The target was the bacterial putative ribosomal N-acetyltransferase YdaF.

Target sequence: MEIDTDIRLNSKRCSLRYIEESDIPYIFSASRYEGFTDGMLWSPPESEMQLVEPFKNNVKAWREGKGYCFTIETIEKADFLGRITIRKTDALGVWDIGFWIHPEHQGNGYMSEAVQLIIEFGFTQLKANAIQACYALWNKASQSVLRNNGFEFVKYLPEGFLKNGKWVEENLVELIAKKWLENTEQVQAMDAKRPHQWCKC

Starting nanobody, numbered sequentially along the chain: QVQLQESGGGLVQAGGSLRLSCAASGNIFGFNYMGWYRQAPGKEREFVAAIDNEGSTLYADSVKGRFTISRDNAKNTVYLQMNSLKPEDTAVYYCASGRRLYWGQGTQVTVSS

All structures and effects on binding described here came from computation, not from experiment.

The first variant changed binder Asn32 to Gln in CDR1. The asparagine lay against target Leu41 and Phe161 and hydrogen-bonded to the Leu162 backbone. The replacement was predicted to leave the nanobody less able to bind. No reliable pose emerged, but an extra methylene may have carried the amide past its backbone partner. The starting sequence remained the working design.

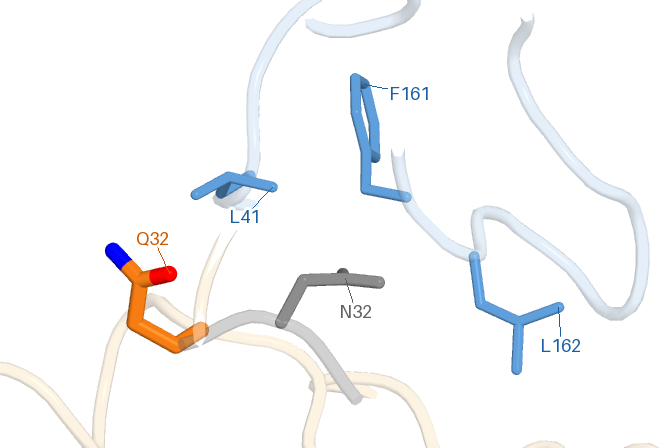
Asn32 to Gln near target Leu41, Phe161 and Leu162, with the old side chain gray, the new one orange and target residues blue. Here and below, any dashes link polar atoms that lie close in one sampled model; the discussion ignores those that don't recur across predictions.

The next variant combined Asp52 to Ala in CDR2 with Arg100 to Lys in CDR3. Asp52 touched target Leu162, while Arg100 formed a salt bridge with target Asp96, hydrogen-bonded to Gln132 and contacted Leu172. Predicted binding improved, and both replacements entered the working design. Ala52 still met Leu162, and Lys100 now paired with target Glu159. Binder Glu54 traded its hydrogen bond to target Ser43 for one to the Asn164 backbone, and binder Ser56 gained contact with Asn164. Removing a charge beside a leucine and forming the new salt bridge could each have helped.

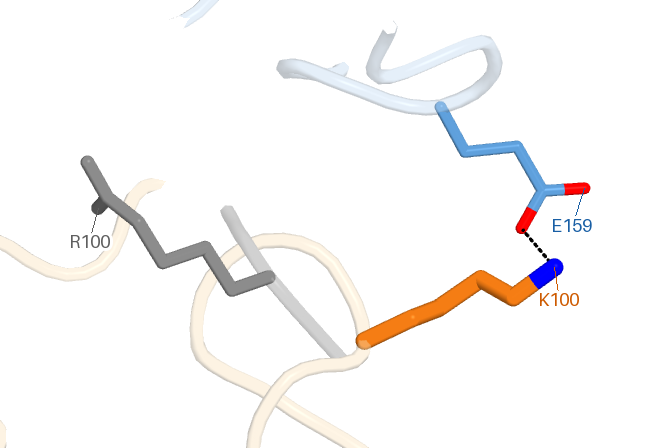
Arg100 to Lys beside target Glu159, with the old binder laid onto the new pose.

Ser56 to Gly removed a CDR2 side chain that touched target Asn164 and hydrogen-bonded to the Gly165 backbone. This yielded a much looser binder in the model and was discarded. The complex could not be placed with confidence; losing the hydroxyl and making the loop more flexible were both plausible causes.

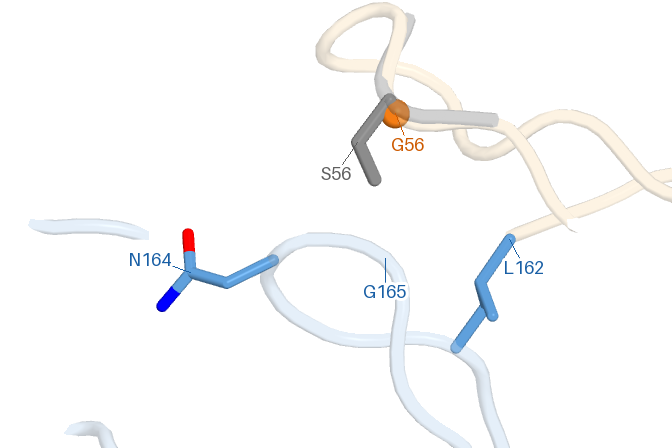
Ser56 to Gly near target Leu162, Asn164 and Gly165.

Gly30 to Ser in CDR1 was paired with Lys100 to Arg. Gly30 only grazed target Leu41, whereas Lys100 held the salt bridge to Glu159. The variant was expected to be less able to bind and was not kept. Ser30 found no stable partner, and Arg100 hydrogen-bonded to target Gln132 in place of Glu159. The lost charge pair offered a likely explanation, although a cost from Ser30 could not be excluded.

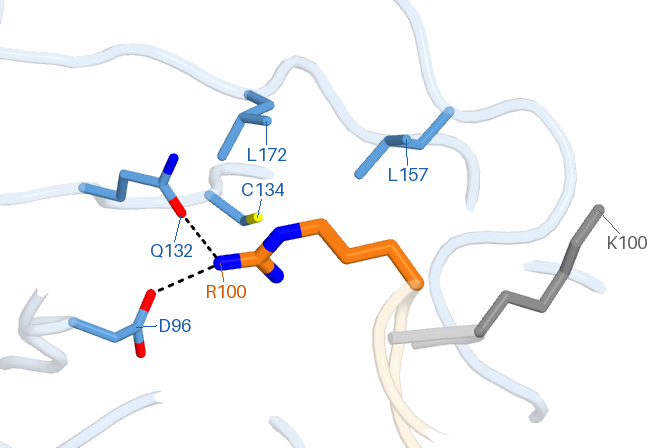
Lys100 to Arg among target Asp96, Gln132, Cys134, Leu157 and Leu172, with the old binder laid onto the new pose.

Ser56 to Thr was tested with Tyr102 to Phe in CDR3. The serine engaged target Asn164 and Gly165, and the tyrosine rested against target Asp90. Computed binding was severely impaired, and neither replacement was retained. Phe102 still reached Asp90 and Thr56 still touched Asn164, but the hydrogen bonds from binder positions 56 and 54 to the Gly165 and Asn164 backbone disappeared. Threonine's added methyl may have disturbed that close fit, though its effect was not isolated.

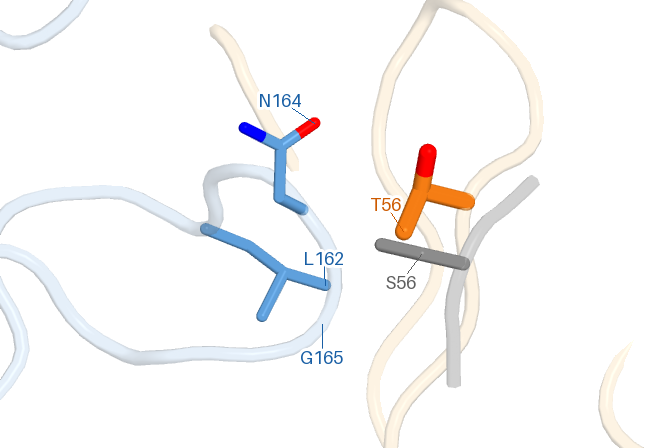
Ser56 to Thr near target Leu162, Asn164 and Gly165.

Another variant joined Gly30 to Phe with Ala52 to Asp, at positions that brushed target Leu41 and contacted Leu162, respectively. The pair yielded a far weaker predicted binder and was dropped. With no dependable pose, the cause remained open: the ring may have crowded CDR1, or the restored carboxylate may have been unfavorable beside the leucine.

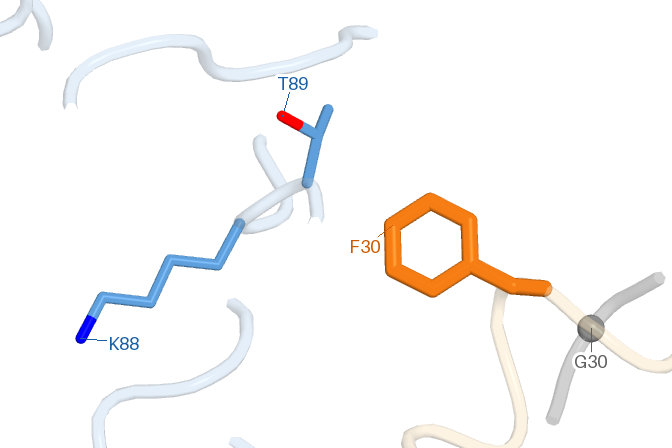
Gly30 to Phe near target Lys88 and Thr89.

Arg99 to Ile altered a CDR3 residue that lay along target Cys134, Leu157 and Gly160 and formed a salt bridge with Glu170. The variant was predicted to be far less able to bind, so Arg99 stayed. Its binding geometry was uncertain. Arginine offers a long nonpolar stem with a charged tip, and a short, branched isoleucine probably could neither span this surface nor satisfy Glu170.

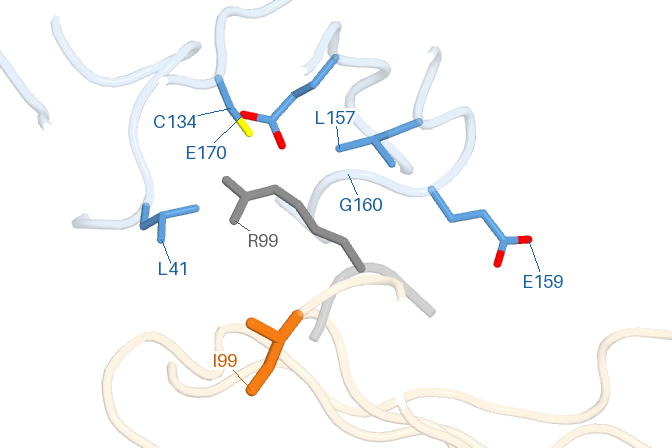
Arg99 to Ile, laid onto the earlier design's pose, with target Leu41, Cys134, Leu157, Glu159, Gly160 and Glu170.

Tyr33 to Met in CDR1 accompanied Leu58 to Ile in CDR2. Both original residues contacted target Leu162 and Trp167, and Tyr33 also met Phe161. Modelled binding was greatly impaired, and the pair was set aside. No trustworthy complex was obtained. Because both replacements remained hydrophobic, this patch seemed to require a particular shape as well as nonpolar character.

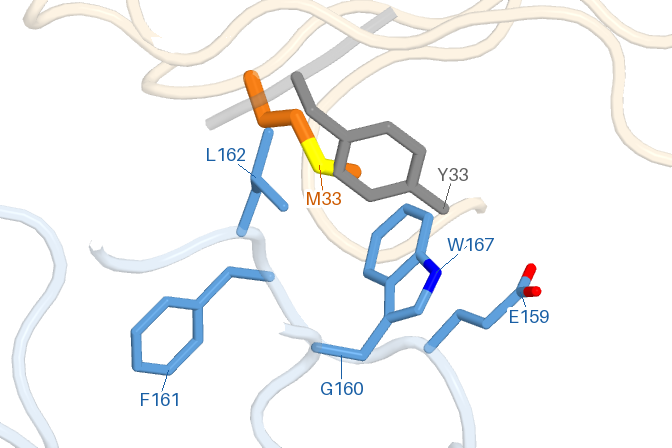
Tyr33 to Met near target Glu159, Gly160, Phe161, Leu162 and Trp167.

Asn32 to Glu replaced the amide that touched target Leu41 and Phe161 and bonded to the Leu162 backbone. It yielded a looser binder in the prediction and was not adopted. Glu32 kept only a glancing contact with Leu41. Like glutamine, it may have been too long for the site, and it also brought charge to a largely nonpolar surface.

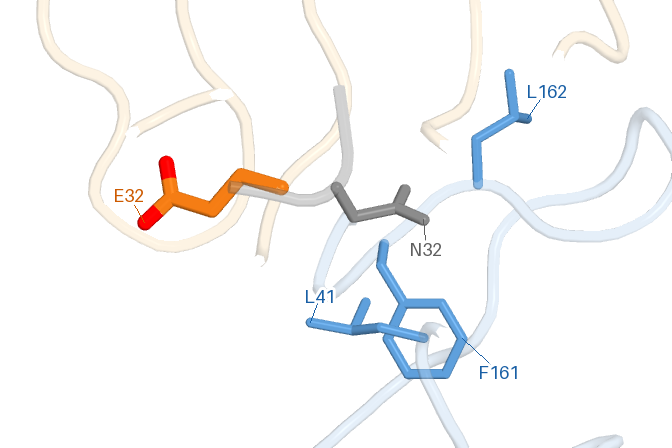
Asn32 to Glu near target Leu41, Phe161 and Leu162.

Ile51 to Met in CDR2 was combined with Arg99 to Tyr. Ile51 scarcely reached target Leu162, while Arg99 spanned Cys134, Leu157 and Gly160 and paired with Glu170. The variant was expected to be much less able to bind and was discarded. Its pose was unresolved. As with isoleucine, losing the positive charge at 99 was a likely cause, although Met51 may have contributed.

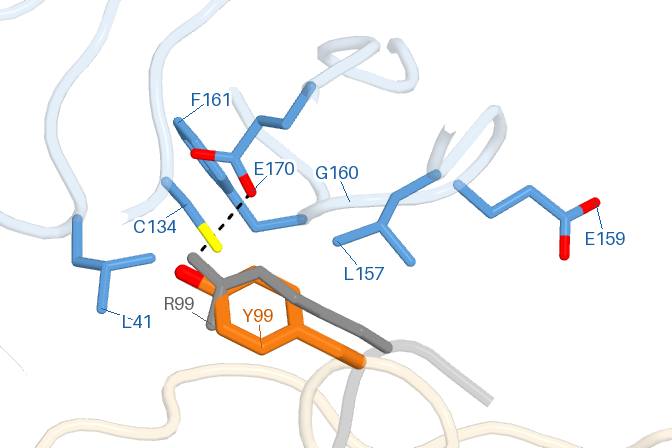
Arg99 to Tyr among target Leu41, Cys134, Leu157, Glu159, Gly160, Phe161 and Glu170.

Phe29 to Val and Tyr33 to Thr were made together in CDR1. Phe29 had no persistent target contact in the working design, and Tyr33 lay against target Phe161, Leu162 and Trp167. Binding was predicted to improve, and both were carried forward. Val29 touched target Arg87. Thr33 preserved the tyrosine's nonpolar contacts and hydrogen-bonded to the Leu162 backbone, while binder Asn32 lost its own bond there and its contact with Phe161. Binder Arg99 gained main-chain hydrogen bonds with target Glu159 and Gly160. The smaller residues may have let the two backbones approach, but neither could be credited alone.

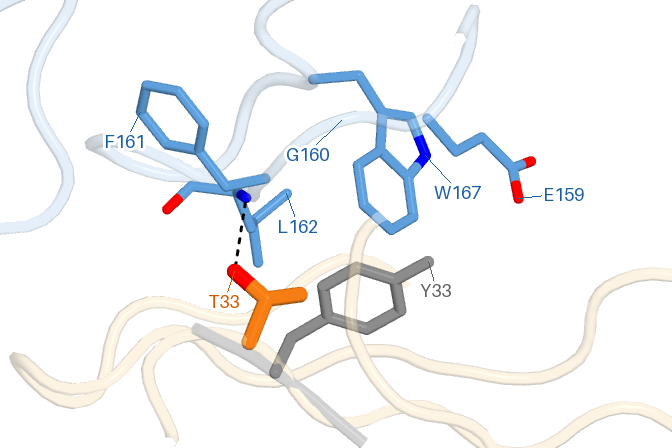
Tyr33 to Thr near target Glu159, Gly160, Phe161, Leu162 and Trp167.

Thr33 to Tyr was then paired with Ser56 to Asn. Thr33 contacted target Phe161, Leu162 and Trp167, and Ser56 now bonded to the backbone of both Asn164 and Gly165. The combination yielded a far looser modelled binder and was not kept. No convincing pose was found. Tyrosine had been accommodated earlier, which cast suspicion on Asn56, but the reversal may also have undone the fit gained with Thr33.

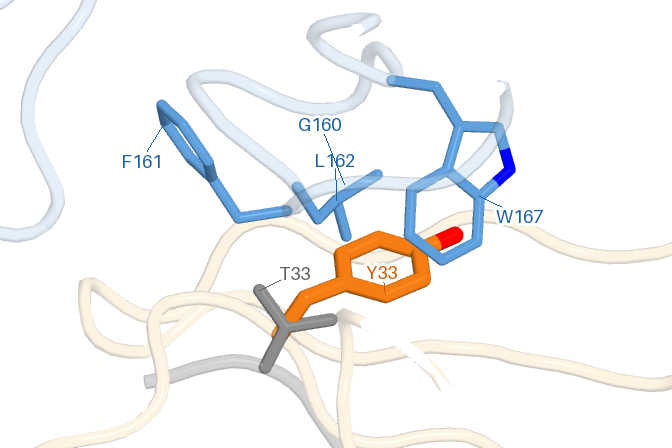
Thr33 to Tyr, laid onto the earlier design's pose, with target Gly160, Phe161, Leu162 and Trp167.

Glu54 to Tyr changed a CDR2 residue that hydrogen-bonded to the target Asn164 backbone. It was predicted to leave the nanobody far less able to bind, and Glu54 was retained. The ring settled against target Trp42 and Ser43, the bond from position 54 was lost, and binder Ser56 also let go of Asn164. New ring contacts apparently could not make up for the polar attachment to this loop.

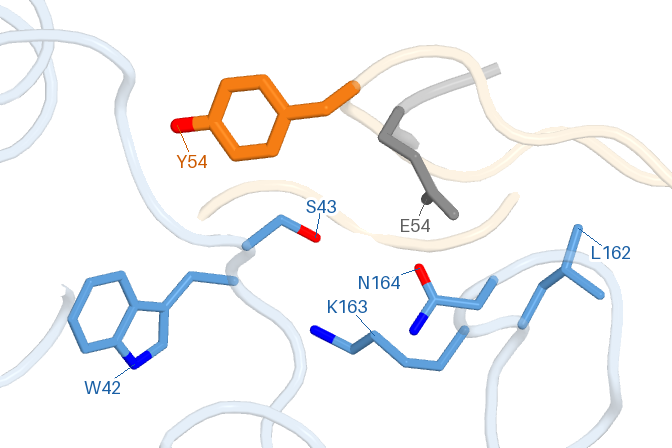
Glu54 to Tyr near target Trp42, Ser43, Leu162, Lys163 and Asn164.

Gly98 to Thr added a side chain in CDR3 where the glycine had only skimmed target Glu159 and Gly160. Computed binding improved, and Thr98 joined the working design. The threonine reached target Leu41, although binder Val2 no longer packed against Asp90 and binder Arg99 lost its main-chain bond to Glu159. Filling space beside the leucine, and perhaps stiffening the loop, seemed to outweigh those losses.

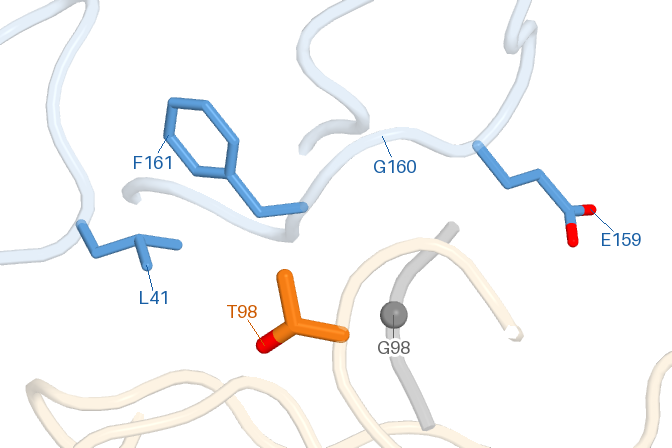
Gly98 to Thr near target Leu41, Glu159, Gly160 and Phe161.

Thr33 to Leu was tested with Glu54 to Thr. Thr33 sat against target Phe161, Leu162 and Trp167 and bonded to the Leu162 backbone; Glu54 touched target Ser43 and bonded to the Asn164 backbone. The pair yielded a much weaker predicted binder and was dropped. The model gave no reliable arrangement, but leucine lacks a hydroxyl and threonine has less reach than glutamate, so either bond could have been forfeited.

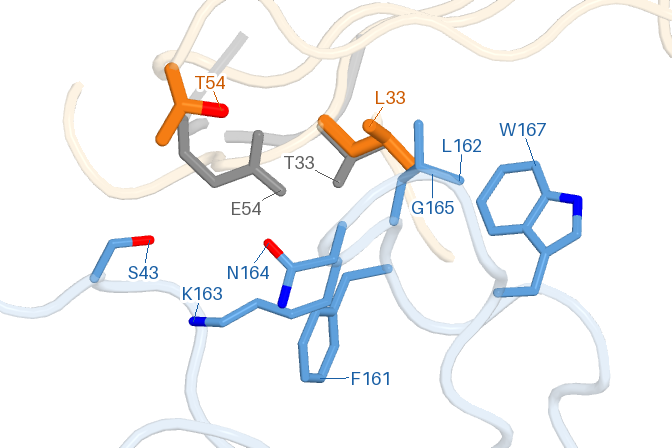
Thr33 to Leu and Glu54 to Thr, laid onto the earlier design's pose, with target Ser43, Phe161, Leu162, Lys163, Asn164, Gly165 and Trp167.

Tyr102 to Leu replaced the ring resting on target Asp90. The variant was expected to be about as able to bind as the working design, which therefore kept Tyr102. Leu102 made only marginal contact with Asp90, suggesting that this interaction contributed little.

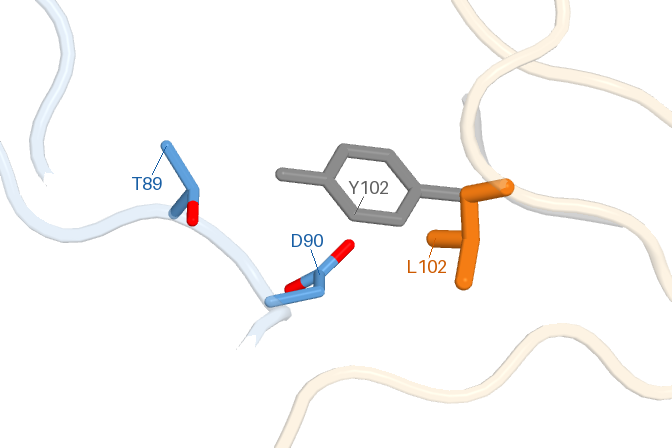
Tyr102 to Leu near target Thr89 and Asp90.

The best design overall carried Phe29 to Val, Tyr33 to Thr, Asp52 to Ala, Gly98 to Thr and Arg100 to Lys. It was predicted to bind far better than the starting nanobody, with a confidently modelled interface.

Final sequence: QVQLQESGGGLVQAGGSLRLSCAASGNIVGFNTMGWYRQAPGKEREFVAAIANEGSTLYADSVKGRFTISRDNAKNTVYLQMNSLKPEDTAVYYCASTRKLYWGQGTQVTVSS

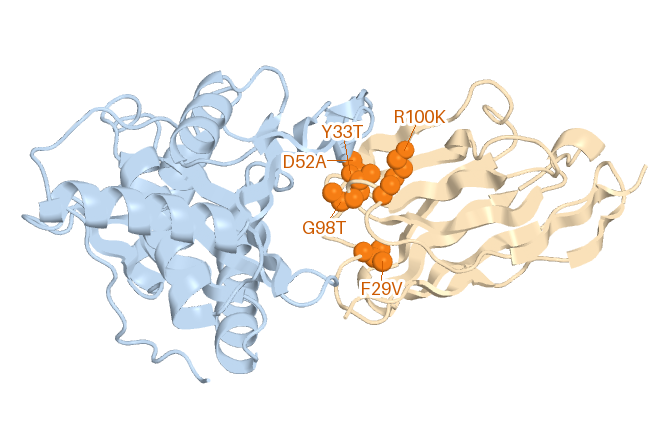
The whole final complex, with the target pale blue, the binder pale orange and side chains that differ from the start shown as orange spheres.

Taken together, the predictions favored a binder fitted closely to the target segment from Leu157 to Glu170. Target Phe161, Leu162 and Trp167 were covered by binder Thr33, Ala52 and Leu58, with Phe47 and Ala50 also meeting Trp167. Compact, uncharged residues appeared suitable at 33 and 52, although each was introduced alongside another replacement. The target backbone at Leu162, Asn164 and Gly165 called for well-placed hydrogen-bonding groups, supplied by binder Thr33, Glu54 and Ser56. The acidic target residues were matched by binder Arg99 at Glu170 and by Lys100 and framework Tyr37 at Glu159, while a small side chain, Thr98, was preferred to glycine beside target Leu41. The predictions disfavored removing the charge at binder position 99, replacing Ser56, placing a ring at 54 or lengthening Asn32, whereas position 102 tolerated leucine in place of its ring.